# Nanobody design against a bacterial nucleotidyltransferase domain protein

Target, a bacterial nucleotidyltransferase domain protein: MDKTGILLSGIGKVLDSHGNIEFAYLFGSYADGNAFPASDIDIAVYLSSGPAGLNDELVLHTMLSRELKCNNVDLIMINNTRNIILLEDIIKNGKVIYDKNSPLREQFELKVFHSAIDFKFQRKVFAGR

Starting nanobody, numbered sequentially along the chain: EVQLVESGGGTVQPGGSLRLSCEVSGTGFNIHMMGWDRQAPGKQRELVATISNFGRPHYADSVKGRFAISRDKDKNTVYLEMNNLKPEDTAVYYCDVRVYRDDEVGLTRSWGQGTQVTVSS

Here is the predicted structure of the unmutated complex.
Amino acid sequence: MDKTGILLSGIGKVLDSHGNIEFAYLFGSYADGNAFPASDIDIAVYLSSGPAGLNDELVLHTMLSRELKCNNVDLIMINNTRNIILLEDIIKNGKVIYDKNSPLREQFELKVFHSAIDFKFQRKVFAGR
Amino acid sequence: EVQLVESGGGTVQPGGSLRLSCEVSGTGFNIHMMGWDRQAPGKQRELVATISNFGRPHYADSVKGRFAISRDKDKNTVYLEMNNLKPEDTAVYYCDVRVYRDDEVGLTRSWGQGTQVTVSS
Repeated sequence: MDKTGILLSGIGKVLDSHGNIEFAYLFGSYADGNAFPASDIDIAVYLSSGPAGLNDELVLHTMLSRELKCNNVDLIMINNTRNIILLEDIIKNGKVIYDKNSPLREQFELKVFHSAIDFKFQRKVFAGR
Repeated sequence: EVQLVESGGGTVQPGGSLRLSCEVSGTGFNIHMMGWDRQAPGKQRELVATISNFGRPHYADSVKGRFAISRDKDKNTVYLEMNNLKPEDTAVYYCDVRVYRDDEVGLTRSWGQGTQVTVSS
């Protein structure tokens, strides 16, 4: 197991001990296998409880930074994300790294794909601009 | 390759008990999380219980206090003790595991064919 396996174990430990994470993705360079030591560690998480507040993000970011002993963690709380194209990219090109509630994750992914199709269709209708 | 062997389903009366088990075997992976989902007719599949490789259990609200999940790390086997069963627990129960493969970054999910649990008088 390489250094990536150690990273994933550390992330999983934090997310599991937090208790309110349903699932999470790694995306960006670490997911693509193109990471260097200075690369951002891009993590997207879905919380059990309703919309994530700013304090939720800060607490989790601190927990991850402490466990991983680094300050290059880039955290997205996908409960609140309005950027449907970004969400689609995370789901399509990222890797699932924590998966406590697979049925919920699958339902979320279907909802995002449906919304992305609708968004792209609406954009095409107006793209004559 | 991940192989799953499920057992323990059946028909019981309300208030009865059942024990499900799922043995995970194969090579080239490390277990991240094991658990059980269920799907009742006409409903979406839902989480029942999971147990992490750190031993932390998690339960759906509908089964808390009645179901207990446990694992035997030596045998890579997960158990679900289902007590005080109710008609609404009637469903197909799926063993559902998440693993890291040696040559992959992300989790791979494997699940069984399912086992029927029926609660009726």

All structures and binding outcomes here were predicted by computer, and none was measured.

## CDR1 and CDR2

The first design mutated the binder's methionine 33 to phenylalanine, and predicted affinity improved greatly over the starting nanobody. Met33, in CDR1, had lain against the target's Tyr98 and Lys100. Phe33 kept both and also reached Asp99. Elsewhere, the binder's Thr50 met target Lys100, and its Arg98 gained a hydrogen bond to target Ser102. A broad, rigid ring probably covered this stretch of strand and loop better than a flexible chain. This design became the incumbent, the best so far and the basis for further mutations.

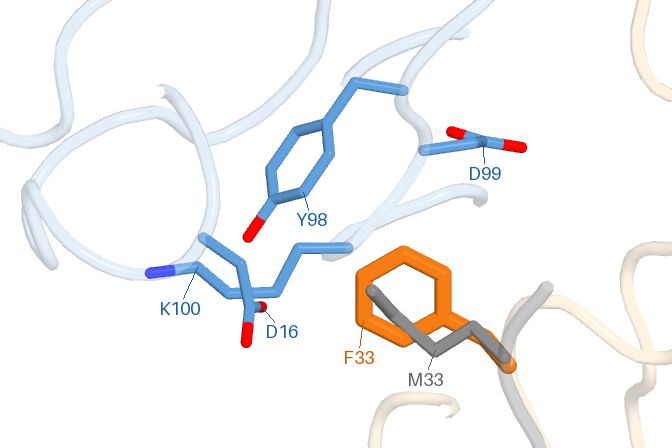
Methionine 33 to phenylalanine near target Tyr98, Asp99 and Lys100, with the old side chain gray, the new one orange and target residues blue. These views use one predicted model apiece and draw its polar contacts as dashes; the discussion ignores those that don't recur across predictions.

On the matter of phenylalanine 33 to isoleucine with phenylalanine 54 to histidine, predicted binding suffered severely. Phe54, in CDR2, had rested on Gly12, Lys13 and Asp16 of a target helix. The variant had no reliable modelled placement, so the loss could not be assigned to either mutation, and both were dropped.

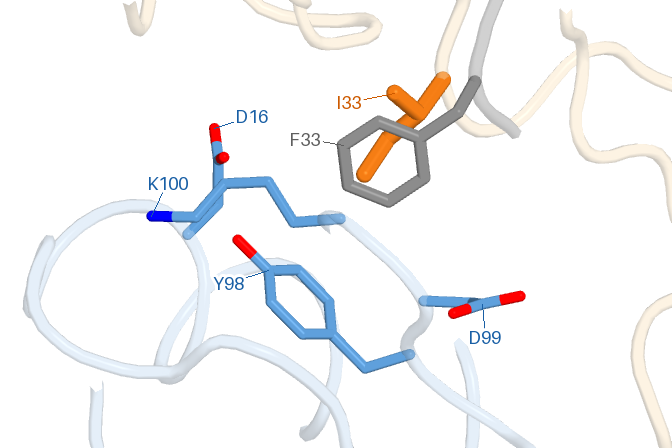
Phenylalanine 33 to isoleucine, beside target Tyr98, Asp99 and Lys100.

## The CDR3 contacts

With asparagine 30 to serine and valine 105 to isoleucine, predicted affinity improved. Binder position 30 made no lasting contact in either form. In CDR3, Val105 had touched the target's Leu8 and Lys95, and the longer Ile105 extended to Thr4 as well. The binder's His58 also gained a hydrogen bond to target Asp16. Fuller nonpolar packing was a plausible cause, although the mutations were not tested separately. Both passed into the new incumbent.

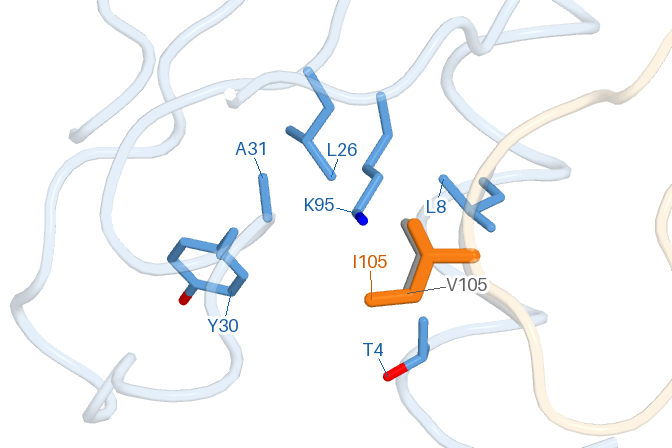
Valine 105 to isoleucine, near target Thr4, Leu8 and Lys95.

Isoleucine 105 to valine with arginine 109 to tyrosine left predicted affinity far below the incumbent's. Val105 touched only target Lys95. Arg109 had lain against target Ser102 and formed a salt bridge with Glu106, whereas Tyr109 hydrogen-bonded to target Asp99 and Arg105. The framework gave up contacts from Asp37 to target Pro103 and from Gln44 to target Gln107, though others appeared. Since valine had been tolerated earlier, the missing charge pair was the likelier problem. Neither mutation was kept.

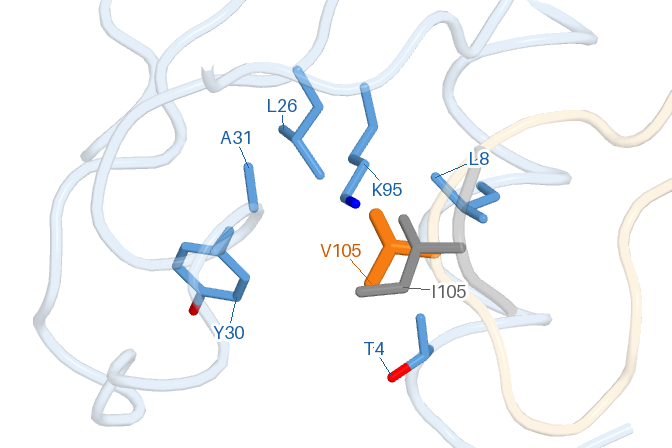
Isoleucine 105 to valine, near target Thr4, Leu8 and Lys95.

## Packing across the three loops

For phenylalanine 33 to valine, phenylalanine 54 to tyrosine and glycine 106 to tyrosine, predicted binding suffered badly. Gly106 had only grazed the target's Lys95 and Val96. A bulky ring there might have crowded the strand, and Val33 might have been too short to replace Phe33. With no dependable model of the complex, the cause stayed open and the incumbent stood.

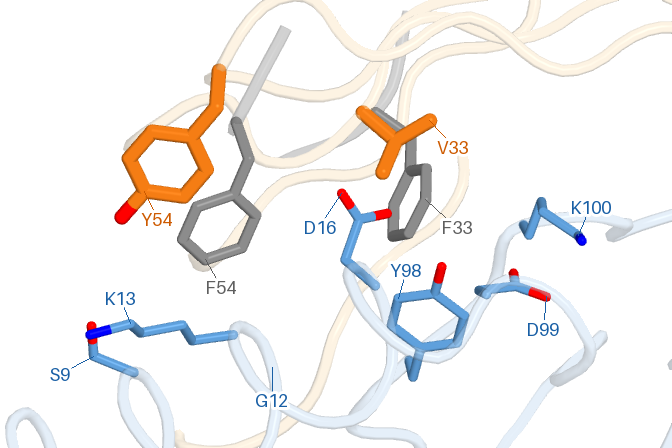
Phenylalanine 54 to tyrosine and phenylalanine 33 to valine, overlaid on the earlier pose near target Lys13, Asp16, Tyr98 and Lys100.

Predicted affinity for phenylalanine 33 to asparagine with tyrosine 100 to phenylalanine was severely compromised. The binder's Tyr100 had packed against target Leu8 and hydrogen-bonded to the backbone of Ile97. Phenylalanine lacked the hydroxyl for such a bond, while Asn33 put a small polar group where a ring had been. Either could have mattered, but the variant could not be placed with confidence, and it was set aside.

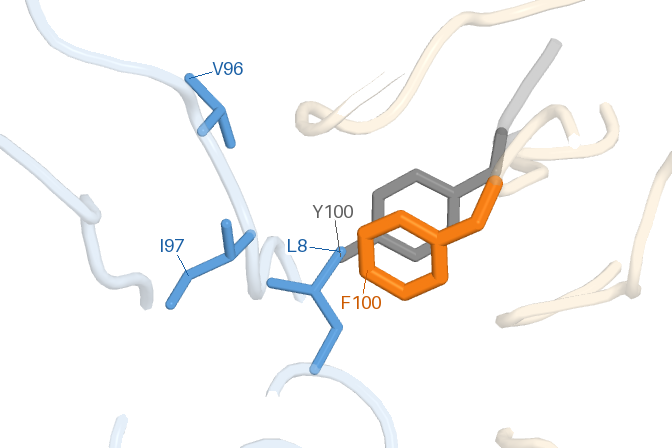
Tyrosine 100 to phenylalanine, near target Leu8, Val96 and Ile97.

Leucine 107 to arginine, made alone, sharply diminished predicted affinity. The binder's Leu107 had paired its backbone with target Val96 and nestled against Val96, Ile97 and Tyr98. No convincing complex emerged with arginine, which suggested that this hydrophobic stretch of strand could not accommodate a long, charged side chain. Leucine stayed.

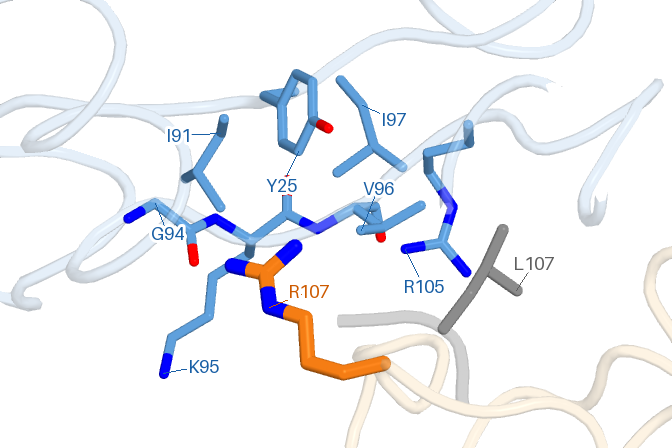
Leucine 107 to arginine, overlaid on the earlier pose near target Lys95, Val96 and Ile97.

In the case of phenylalanine 54 to leucine, predicted binding suffered heavily. The contacts of Phe54 with target Gly12, Lys13 and Asp16 gave way to an uncertain placement. Hydrophobicity alone was evidently insufficient. Glycine leaves a shallow opening on a helix surface, which a flat ring probably covered better than branched leucine. The incumbent kept its ring.

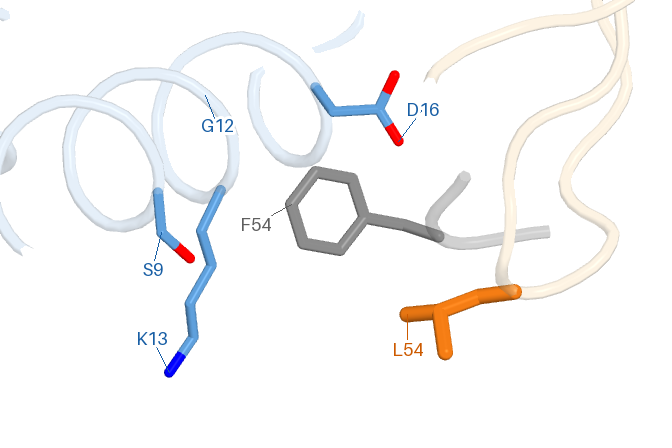
Phenylalanine 54 to leucine, overlaid on the earlier pose near target Gly12, Lys13 and Asp16.

With phenylalanine 54 to lysine, isoleucine 105 to methionine and leucine 107 to tyrosine, predicted affinity was badly compromised. Lys54 brought a positive charge toward target Lys13, while Met105 and Tyr107 reshaped the binder's packing along the strand from Lys95 to Tyr98. No trustworthy structure was available to separate these effects, and all three were discarded.

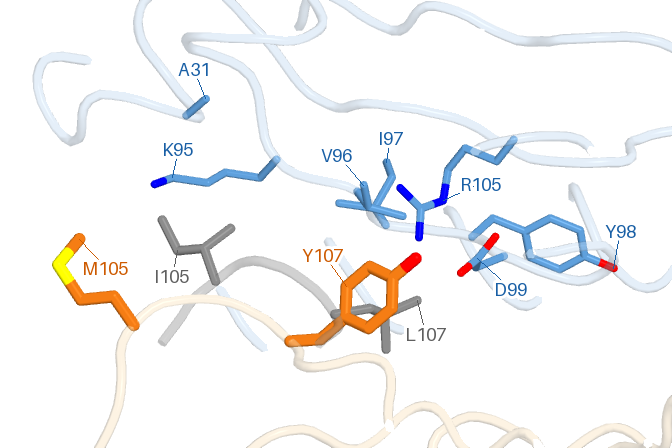
Isoleucine 105 to methionine and leucine 107 to tyrosine, overlaid on the earlier pose near target Lys95, Val96, Ile97 and Tyr98.

## The target's strand, loop and helix

Arginine 98 to histidine brought predicted affinity far below that of the incumbent. The binder's Arg98 had formed a salt bridge with target Asp99 and hydrogen bonds to Ser102 and to the backbone of Asp99 and Lys100. Histidine, shorter and mostly neutral, presumably could not sustain this network, and the variant found no settled position on the target. Arginine was retained.

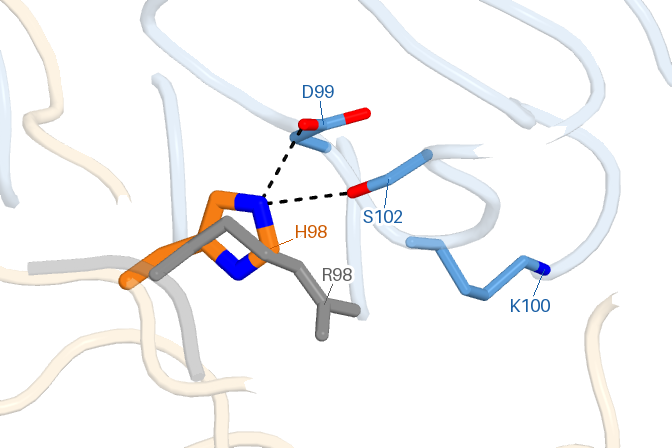
Arginine 98 to histidine, near target Asp99, Lys100 and Ser102.

As for serine 30 to asparagine, phenylalanine 33 to methionine and tyrosine 100 to tryptophan, predicted binding suffered. Position 30 again made no stable contact, and Met33 no longer reached target Asp99. Trp100 packed against target Leu8 and Ile97 but lacked tyrosine's hydrogen bond, and the binder's His58 lost its bond to target Asp16. The decline agreed with the earlier preference for Phe33, though tryptophan's share was unresolved. The incumbent was unchanged.

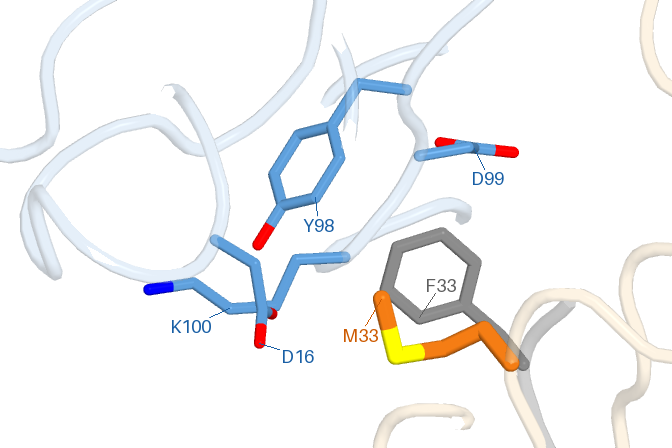
Phenylalanine 33 to methionine, near target Tyr98, Asp99 and Lys100.

For phenylalanine 54 to tyrosine, proline 57 to isoleucine and glycine 106 to threonine, predicted affinity improved. Tyr54 kept the helix contacts and also reached target Tyr98. Thr106 packed against target Lys95 and hydrogen-bonded to the backbone of Val96, where glycine had made only glancing contact. Position 57 stayed off the target, but neighboring Arg56 gained a hydrogen bond to the backbone of target Ser17 and contact with Gly19, while His58 lost its bond to target Asp16.

No mutation could be credited alone, but the earlier loss involving Tyr54 now seemed more attributable to Val33 or Tyr106. All three mutations entered the new incumbent.

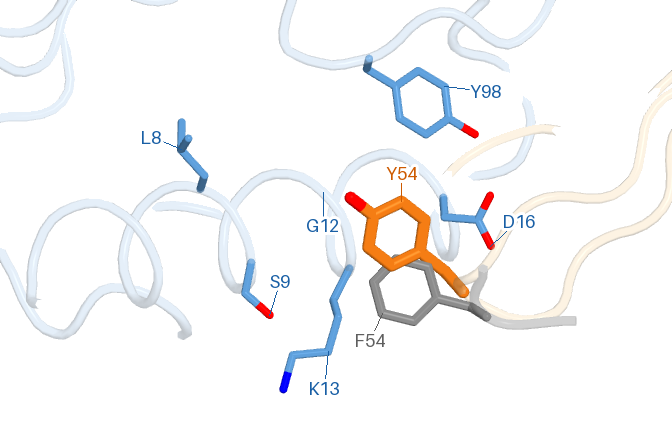
Phenylalanine 54 to tyrosine, near target Gly12, Lys13, Asp16 and Tyr98.

Tyrosine 54 to glycine with isoleucine 105 to phenylalanine greatly diminished predicted affinity. Glycine removed the ring spanning the target's helix and strand, and phenylalanine added bulk where Ile105 had fitted against target Leu8 and Lys95. The complex could not be modelled reliably, and neither mutation was adopted.

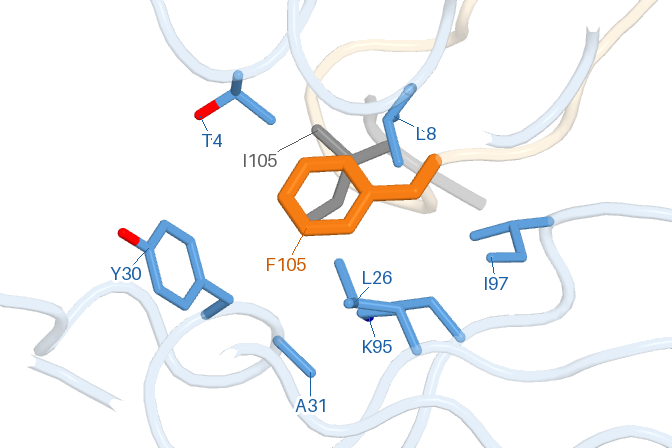
Isoleucine 105 to phenylalanine, near target Thr4, Leu8 and Lys95.

On combining phenylalanine 33 to leucine, serine 52 to glycine and leucine 107 to proline, predicted binding suffered severely. Leu33 lacked the ring, and Gly52 lacked the hydroxyl that had bonded to target Asp16. Proline, having no backbone amide hydrogen, could have disrupted pairing with target Val96. These remained conjectures without a credible structure, and the incumbent stood.

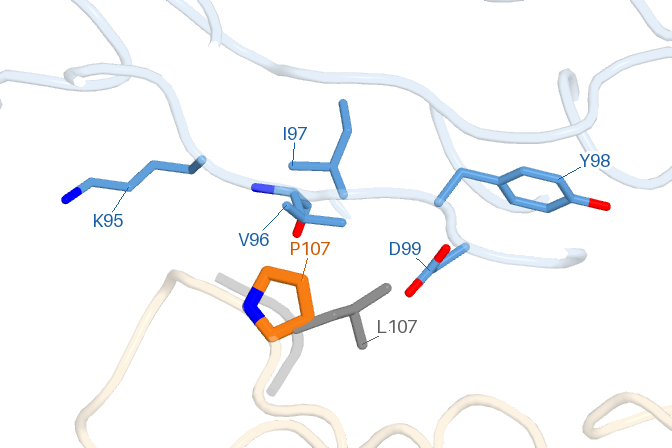
Leucine 107 to proline, overlaid on the earlier pose near target Val96, Ile97 and Tyr98.

Predicted affinity for serine 52 to arginine, tyrosine 54 to asparagine and threonine 106 to valine was greatly compromised. Arg52 might have been too long for serine's place beside target Asp16, Asn54 offered no ring, and Val106 lacked threonine's hydroxyl beside target Val96. The variant's placement was too uncertain to rank these causes, and it was dropped.

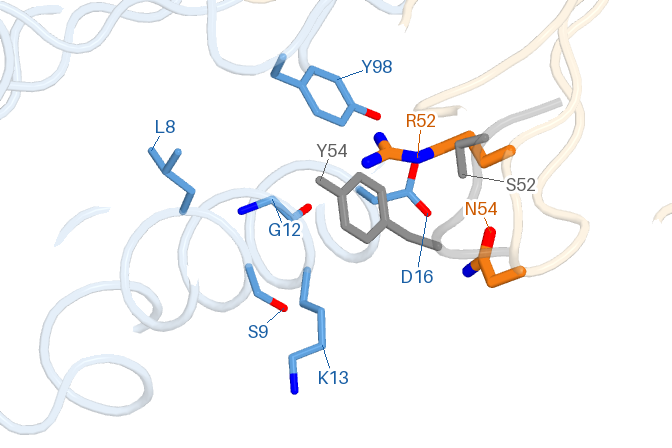
Tyrosine 54 to asparagine and serine 52 to arginine, overlaid on the earlier pose near target Gly12, Lys13, Asp16 and Tyr98.

## The whole interface

The best design carried Ser30, Phe33, Tyr54, Ile57, Ile105 and Thr106. Its interface was modelled with confidence, and its predicted binding was far better than that of the starting nanobody.

Final sequence: EVQLVESGGGTVQPGGSLRLSCEVSGTGFSIHFMGWDRQAPGKQRELVATISNYGRIHYADSVKGRFAISRDKDKNTVYLEMNNLKPEDTAVYYCDVRVYRDDEITLTRSWGQGTQVTVSS

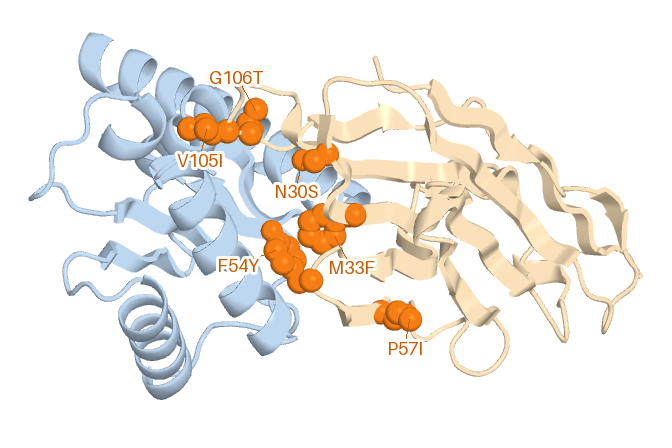
The final complex, with the target pale blue, the binder pale orange and side chains that differ from the start as orange spheres.

The predictions favored two aromatic anchors on the binder: phenylalanine at 33 over the target's Tyr98 to Lys100, and phenylalanine or tyrosine at 54 over its Gly12, Lys13 and Asp16. They also favored Leu107 against the target's hydrophobic strand and Arg98 bonding to the target's Asp99 region. Support came only from combined mutations for Ile105 and Tyr100 near target Leu8, the small hydroxyl side chains of Ser52 and Thr106, and Arg109 opposite target Glu106.

The clearest changes to avoid, on these predictions, were leucine at binder position 54, arginine at 107 and histidine at 98. Every design that replaced the ring at 33 or 54 with a nonaromatic side chain was also predicted to bind less well.